# Antibody Fv mutants against a bacterial Holliday junction resolvase

Target, Holliday junction resolvase: MNKKAKGNRNEYKTMRLLESVGYECFRMAASKGAFDVIAVSPSDVLLIQVKSNRFPSSLEMETIKAFECPINARKLIHVWQDRKRLPVVKEV

Starting Fv, with heavy (HC) and light (LC) chains each numbered sequentially: VH: QVQLQESGPGLVKPSETLSLTCTVSGFSITKNEWHWVRQAPGKGLEWLGVILPGVYEFYNTPFTSRLTISVDTSKNQFSLKLSSVTAADTAVYYCARGDNHVILHWGQGTLVTVSS VL: EIVLTQSPDFQSVTPKEKVTITCRASQWVGSNLHWYQQKPDQSPKLLIKHASTLESGIPSRFSGSGSGTDFTLTINSLEAEDAATYYCQQTYRLPYTFGQGTKLEIK

Predicted complex (target, then binder):
């Protein structure tokens, strides 16, 4: 399985997980955004970068930290590991 | 129908770790958000943190370095660990089920006293 | 951190009277403001969610109003069983915070 196909699959895993708990999710274009998934609820917004088997690089982390967003938005990293049902979660 | 029960030691020595477990019945642990809230004797409510398994974990600012909320899906339980406690951590501790960040169901609460 | 200031801190009230409790947020919270009742020696109980939505099973004498920074909990005809401490909570911005509480006693 190539890296792009695995990355896309893990983004959908994040989306399905969030949808199961009441978020409406949108995938970002992959070009250079700070986040891969936006999840919206009546009360907040989650901005999520999805990774496979590793945390974001230092450059990616700087981009995430620098992203300006409303005070009710939350920045999250989901790291999917092979054969795990849930991702490792980190707030930025 | 929904029941939340806190358990753990009622007395903890200063500098040690306070550890509590909440046993949940009536709801799946992995599909709900779970809060910890505490209330010092004669004082108001203080939100400690929340976990929505696999989605997010958020902690109140003064606790970010010493508080951990974790989940045991096999036992349908979630837990609180608060390290390096002092007398200021003496309180009734409540576990709770939330939805969309609103707390809907509260446990009975358990008093934890931090004392030598 | 968003500070919620309740008013009054304490009120002694005659049964059947209308009671109004206010909660003022230091910053805009939209409608992400909730009300809880805590009777002596009991766990808190949700009364009102999202400023004005009455929780199932709560008597209709309770109502909530407001948005943004100014919120009100109203008890239209106080019953003896309503003697309790009332807390507002905001869930708009982390960390979530509670007001200091309003204690109601029956005369």

All structures and binding outcomes here were computed rather than measured.

## HC E57I + LC Y92I

Predicted binding was stronger with HC E57I + LC Y92I, which became the baseline. In CDR-H2, Glu57 had grazed target Glu91, and Ile57 also brushed target Val89. In CDR-L3, Ile92 kept the tyrosine's packing against target Ile71 and Asn72 and its backbone hydrogen bond to Arg74. Removing a negative charge near Glu91 may have helped, but neither mutation was tested alone.

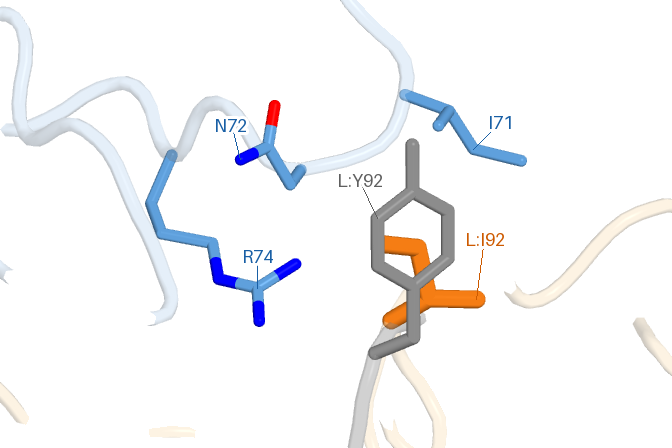
LC Y92I beside target Ile71, Asn72 and Arg74, with the old side chain gray, the new one orange and target residues blue. These views use one predicted model apiece and draw its polar contacts as dashes; the text goes by what most predictions agree on, which may be fewer bonds.

## HC V55I + HC N100G

HC V55I + HC N100G was predicted to impair binding and was dropped. In CDR-H2, Ile55 retained valine's contacts with target Leu17, Leu18 and His78 and added Val21. In CDR-H3, Asn100 had only skimmed target Ser41 and Ser43, whereas Gly100 made a backbone hydrogen bond to Ser43. These apparent gains did not explain the result.

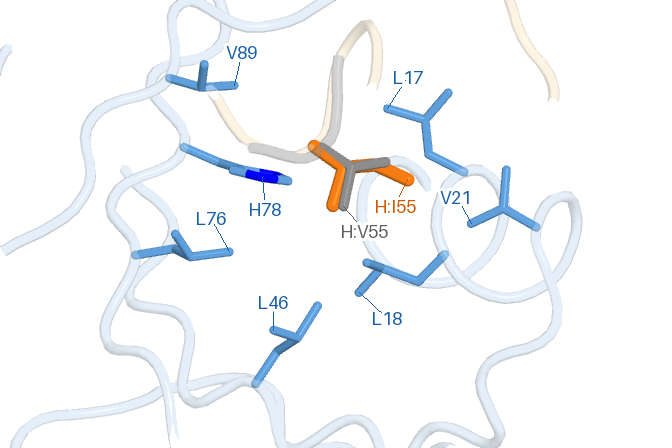
HC V55I among target Leu17, Leu18, Val21 and His78.

## HC Y56H

The modelled interaction got much weaker with HC Y56H, so the baseline stood. Tyr56, in CDR-H2, had rested against Leu46 and Leu76 on the target's strands, and the mutant could not be placed reliably. The smaller, more polar histidine ring probably covered these leucines poorly.

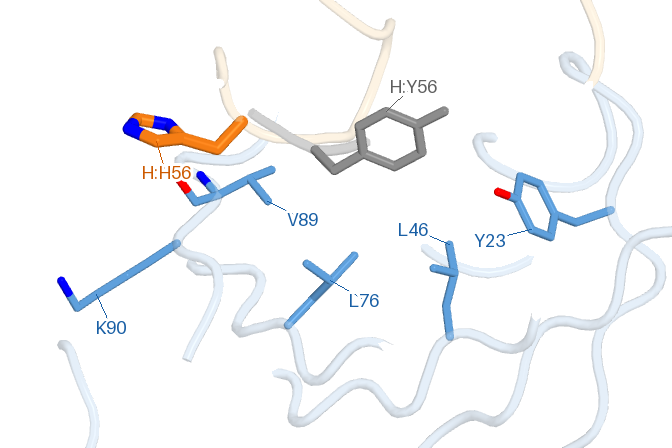
HC Y56H near target Leu46 and Leu76.

## HC Y59H

HC Y59H was predicted to improve binding and joined the baseline. Tyr59, in CDR-H2, had hardly reached target Glu91, but His59 hydrogen-bonded to it through backbone and side chain. Nearby, HC Val55 gained packing against target Val21. The compact imidazole may have placed a hydrogen-bond donor where the longer tyrosine could not.

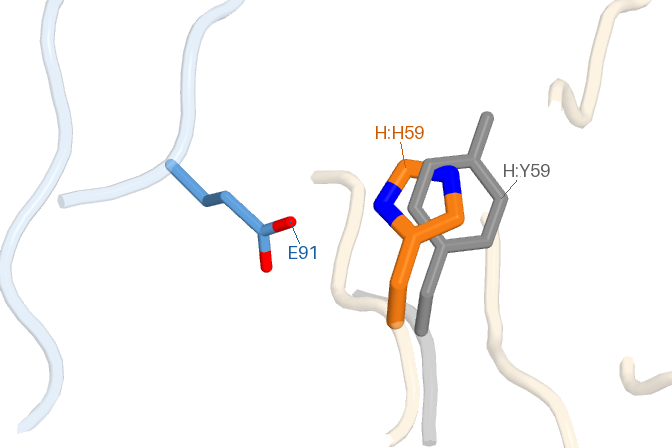
HC Y59H next to target Glu91.

## HC V55W

The HC V55W mutant was expected to be a far weaker binder and was set aside. Val55 had nestled against the target's helical residues Leu17, Leu18 and Val21, with a backbone hydrogen bond to target His78. Tryptophan gave no dependable complex, suggesting that this hydrophobic site had too little room for an indole.

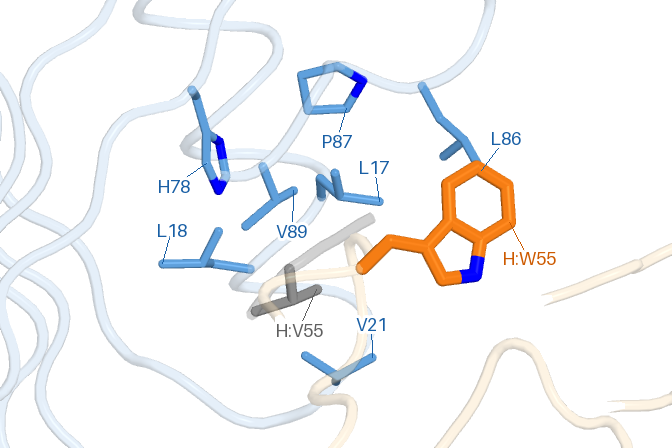
HC V55W laid onto the baseline's pose, with target Leu17, Leu18, Val21 and His78.

## HC G54W + HC H59R

Predicted binding fell sharply with HC G54W + HC H59R, and neither mutation was kept. In CDR-H2, Trp54 pressed against target Leu17 and Leu86, which glycine had only brushed, while Arg59 lost histidine's hydrogen bonds to target Glu91. LC Thr91 and Ile92 also lost their backbone bonds to target Arg74, and Ile92 came away from target Asn72. The Fv may have shifted as a whole, through either mutation or both.

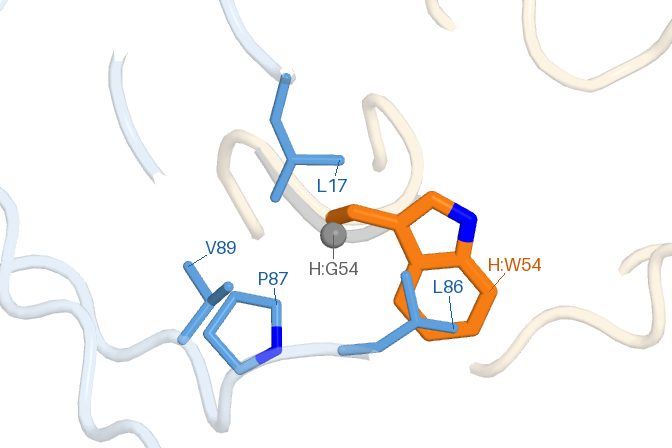
HC G54W beside target Leu17, Leu86, Pro87 and Val89.

## LC L94S

With LC L94S the modelled interaction got stronger, and the mutation was carried forward. Leu94, in CDR-L3, had lain against target Arg74, which serine scarcely contacted. Elsewhere, HC His101 gained packing against Arg74, and HC Gly54 formed a backbone hydrogen bond to target His78. Trimming the leucine perhaps let the heavy chain settle more favorably.

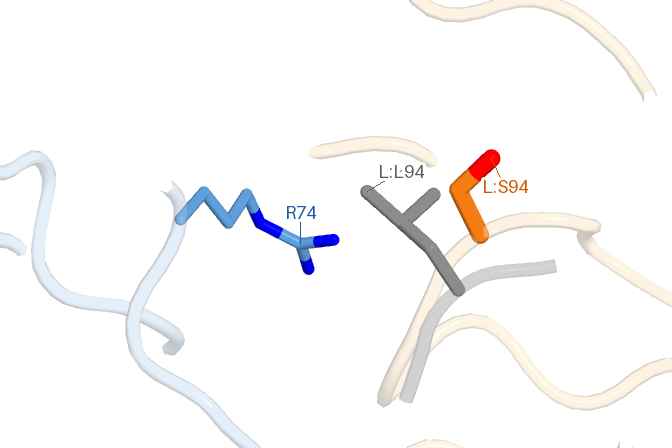
LC L94S next to target Arg74.

## HC G54V

HC G54V was predicted to impair binding severely and was rejected. Gly54 had hydrogen-bonded through its backbone to target His78, whereas the valine mutant had no trustworthy binding mode. Glycine permits close approach and backbone angles that a branched residue resists, and either could have mattered here.

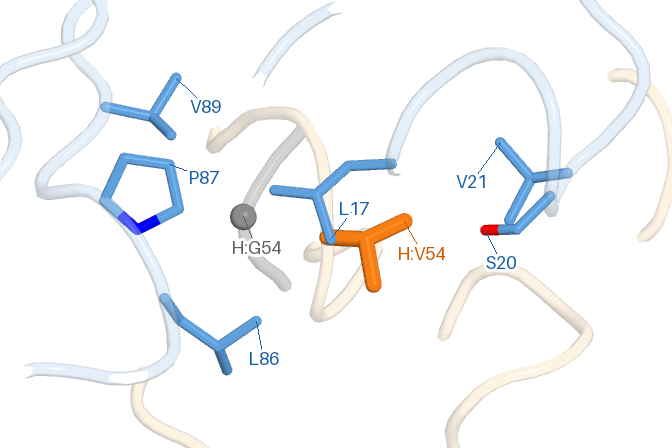
HC G54V among target Leu17, Val21, Leu86 and Pro87.

## HC H101F

HC H101F made predicted binding much weaker, so histidine stayed. His101, in CDR-H3, had hydrogen-bonded to target Asp44 while lying against target Arg74. Phenylalanine preserved the packing but had no donor for the carboxylate. A ring alone was apparently insufficient beside these charged residues.

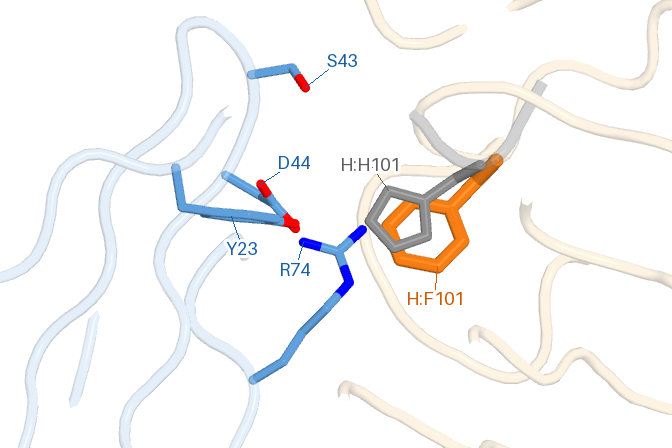
HC H101F near target Asp44 and Arg74.

## HC G54R + HC Y56I

A far weaker binder was expected from HC G54R + HC Y56I, and the baseline was unchanged. Gly54 had bonded to target His78 and Tyr56 had covered target Leu46 and Leu76, but the mutant's placement was uncertain. Both positions had been sensitive to single mutations, so either could have been responsible.

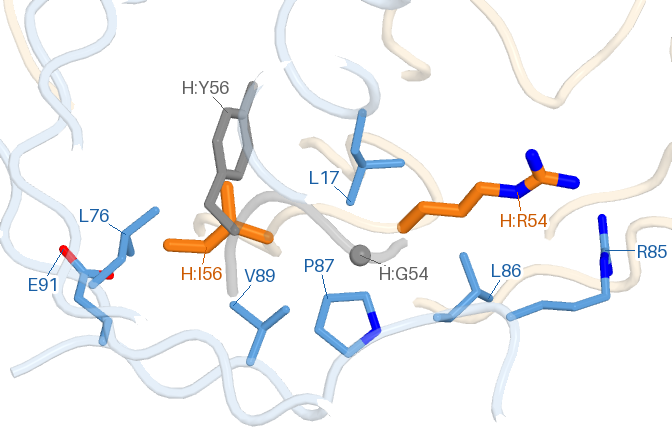
HC G54R + HC Y56I with target Leu17, Leu76, Leu86 and Val89.

## HC G54M + LC N32L

The modelled interaction weakened greatly with HC G54M + LC N32L, which was discarded. No reliable complex emerged. Asn32, in CDR-L1, had only grazed target Ser43, so disturbing Gly54 and its bond to target His78 seemed the likelier cause, though the mutations were not separated.

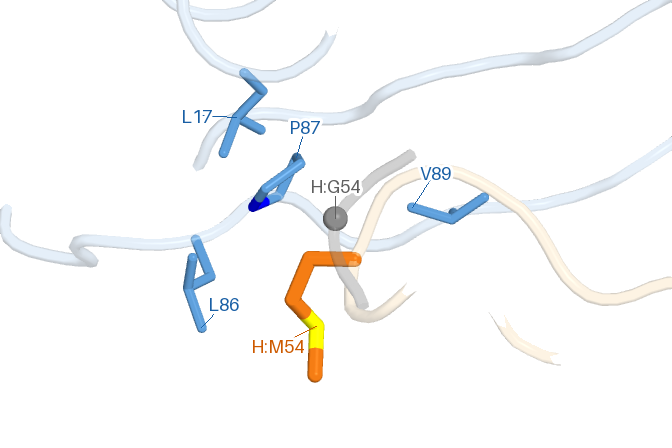
HC G54M beside target Leu17, Leu86, Pro87 and Val89.

## HC H101Q

Predicted binding was weaker with HC H101Q, and it was not adopted. Glutamine hydrogen-bonded to target Ser43 in place of histidine's contacts with Asp44 and Arg74. LC Arg93 gained a bond to the backbone of target Ile71, but HC Ile57 lost packing against target Val89 and HC His59 lost its bonds to target Glu91. The new polar contacts apparently did not compensate.

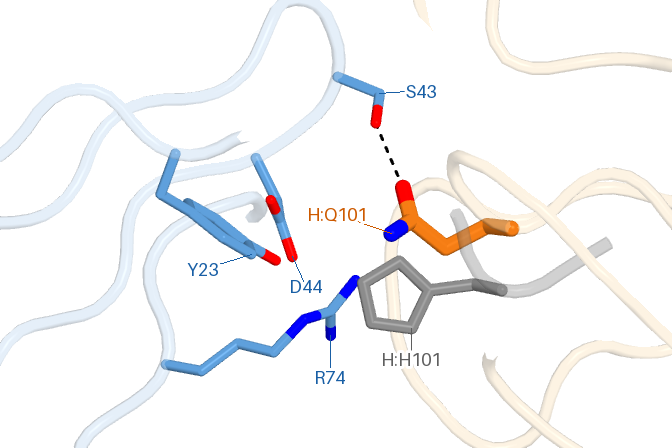
HC H101Q near target Ser43, Asp44 and Arg74.

## HC F58L

HC F58L was expected to give a weaker binder and was left out. Phe58, in CDR-H2, had spanned target Arg74, Leu76 and Glu91, and leucine no longer reached Leu76. HC His59 lost its hydrogen bonds to Glu91, while HC His101 moved its packing from target Arg74 to Asp44. The broad ring probably helped hold the loop against the target's strands.

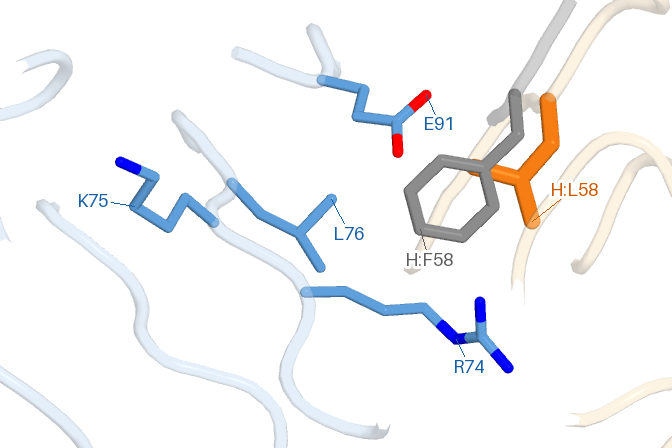
HC F58L against target Arg74, Leu76 and Glu91.

## HC G54I

With HC G54I the modelled interaction got far weaker, and glycine was retained. Where Gly54 had made its backbone hydrogen bond to target His78, the isoleucine mutant found no well-defined position on the target. Like valine, isoleucine branches close to the backbone, and it probably crowded the site or distorted the loop.

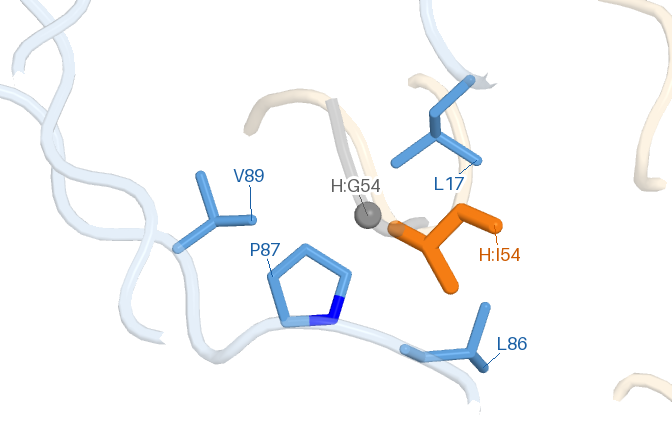
HC G54I beside target Leu17, Leu86, Pro87 and Val89.

## HC E33D + HC H59Y

HC E33D + HC H59Y was predicted to impair binding, leaving the baseline as it was. Neither glutamate nor aspartate at position 33, in CDR-H1, contacted the target consistently. Restoring Tyr59 removed the hydrogen bonds to target Glu91, although HC His101 gained packing against target Asp44. This agreed with the earlier Y59H result, without excluding an effect of Asp33.

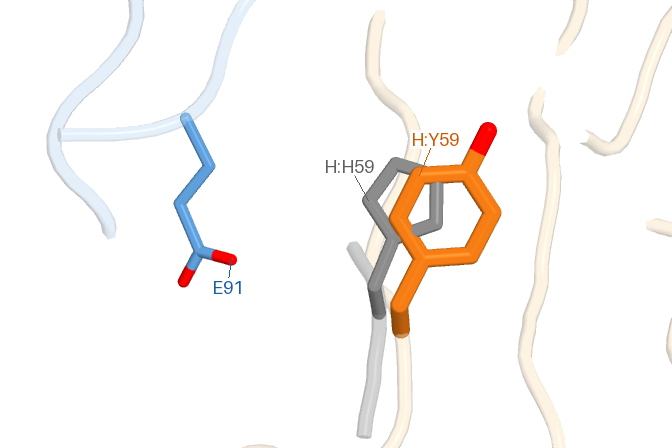
HC H59Y next to target Glu91.

## HC F58L + LC Y96I

HC F58L + LC Y96I was expected to be a much weaker binder and was not kept. HC Phe58 had lain across target Arg74, Leu76 and Glu91, while LC Tyr96, in CDR-L3, had both packed against Arg74 and hydrogen-bonded to it. The mutant yielded no convincing complex. Because F58L alone had cost less, losing the tyrosine's ring and hydroxyl probably added to the damage.

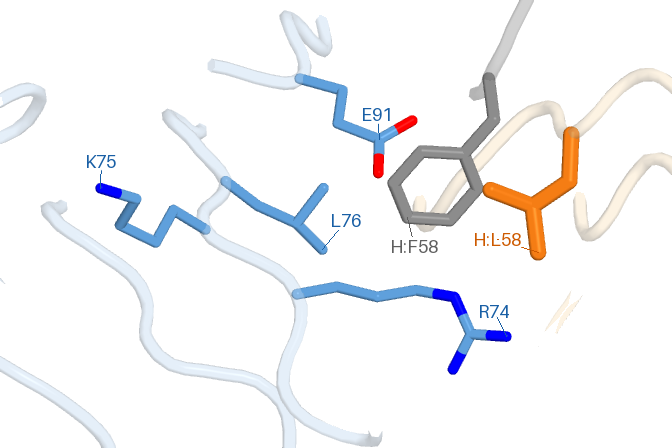
HC F58L near target Arg74, Lys75, Leu76 and Glu91.

## HC H101N

HC H101N weakened predicted binding, so the baseline kept histidine. Asparagine only skimmed target Ser43, Asp44 and Arg74, without histidine's bond to Asp44 or its packing against Arg74. HC His59 also lost its bonds to target Glu91, and LC Thr91 its backbone bond to Arg74. The small amide could donate a hydrogen bond, but it seemed to lack the reach and surface of the imidazole.

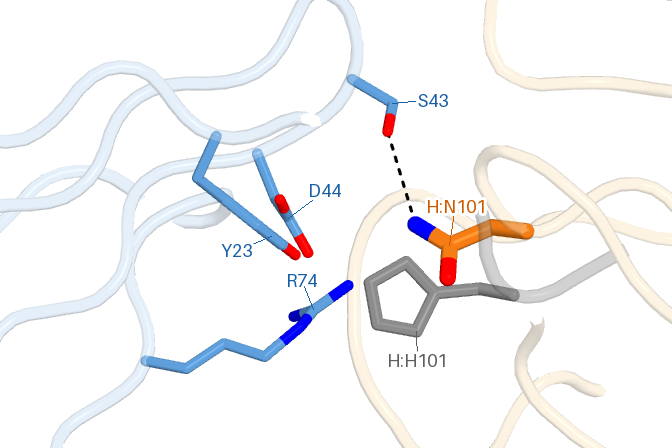
HC H101N near target Ser43, Asp44 and Arg74.

## HC Y56N + LC R93W

HC Y56N + LC R93W was predicted to impair binding greatly and was dropped. HC Tyr56 had covered target Leu46 and Leu76, and LC Arg93, in CDR-L3, had leaned on target Ile71, but the mutant's arrangement could not be determined with confidence. A small polar residue was probably a poor partner for the two leucines, as with Y56H, though the tryptophan may also have contributed.

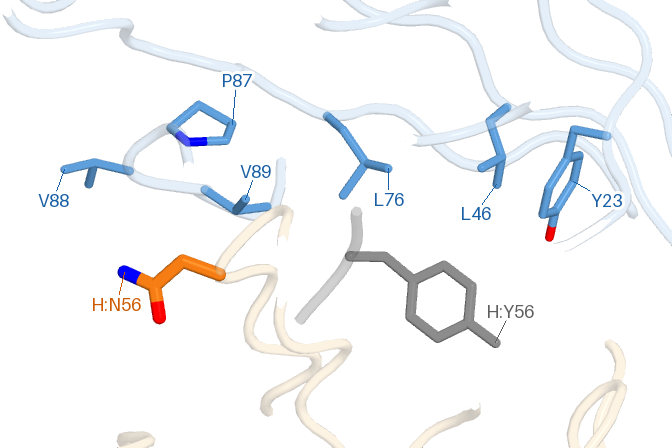
HC Y56N laid onto the baseline's pose, with target Tyr23, Leu46, Leu76 and Val89.

## HC E57I + HC Y59H + LC Y92I + LC L94S

The best design overall carried HC E57I + HC Y59H + LC Y92I + LC L94S. Its predicted binding was far stronger than that of the starting Fv, and its interface was modelled with confidence.

Final Fv: VH: QVQLQESGPGLVKPSETLSLTCTVSGFSITKNEWHWVRQAPGKGLEWLGVILPGVYIFHNTPFTSRLTISVDTSKNQFSLKLSSVTAADTAVYYCARGDNHVILHWGQGTLVTVSS VL: EIVLTQSPDFQSVTPKEKVTITCRASQWVGSNLHWYQQKPDQSPKLLIKHASTLESGIPSRFSGSGSGTDFTLTINSLEAEDAATYYCQQTIRSPYTFGQGTKLEIK

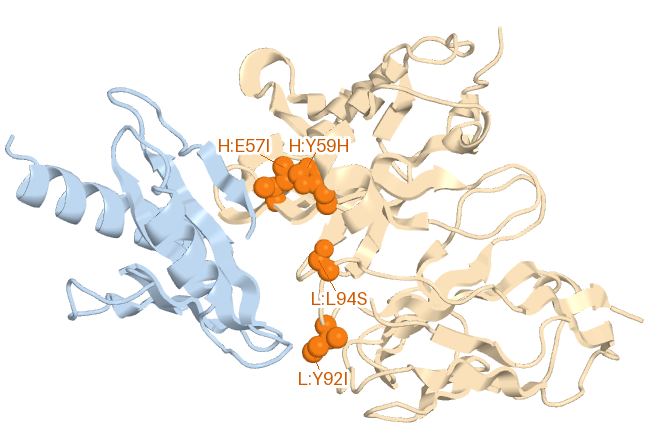
The whole final complex, with the target pale blue, the Fv pale orange and the side chains that differ from the start as orange spheres.

## What the predictions favored

CDR-H2 carried much of the interface. The predictions favored glycine at HC 54 and a compact hydrophobic valine at HC 55, both bonded through the backbone to target His78, with Val55 and HC Leu52 against the target's helix. They favored large aromatic rings over the target's strands, with HC Tyr56 on Leu46 and Leu76 and HC Phe58 across Arg74, Leu76 and Glu91. Histidine was the best residue tried beside each of two target carboxylates, at HC 59 for Glu91 and at HC 101 for Asp44.

Around target Arg74, the preferred light chain had a small serine at LC 94 and kept the hydrogen-bonding LC Tyr96. Isoleucines at HC 57, against target Val89 and Lys90, and at LC 92, against target Ile71 and Asn72, were supported only as a pair.

The changes to avoid were bulky residues at HC 54, tryptophan at HC 55, smaller side chains in place of the rings at HC 56 and HC 58, and replacements for either histidine that gave up its hydrogen bonding to the target's acidic residues.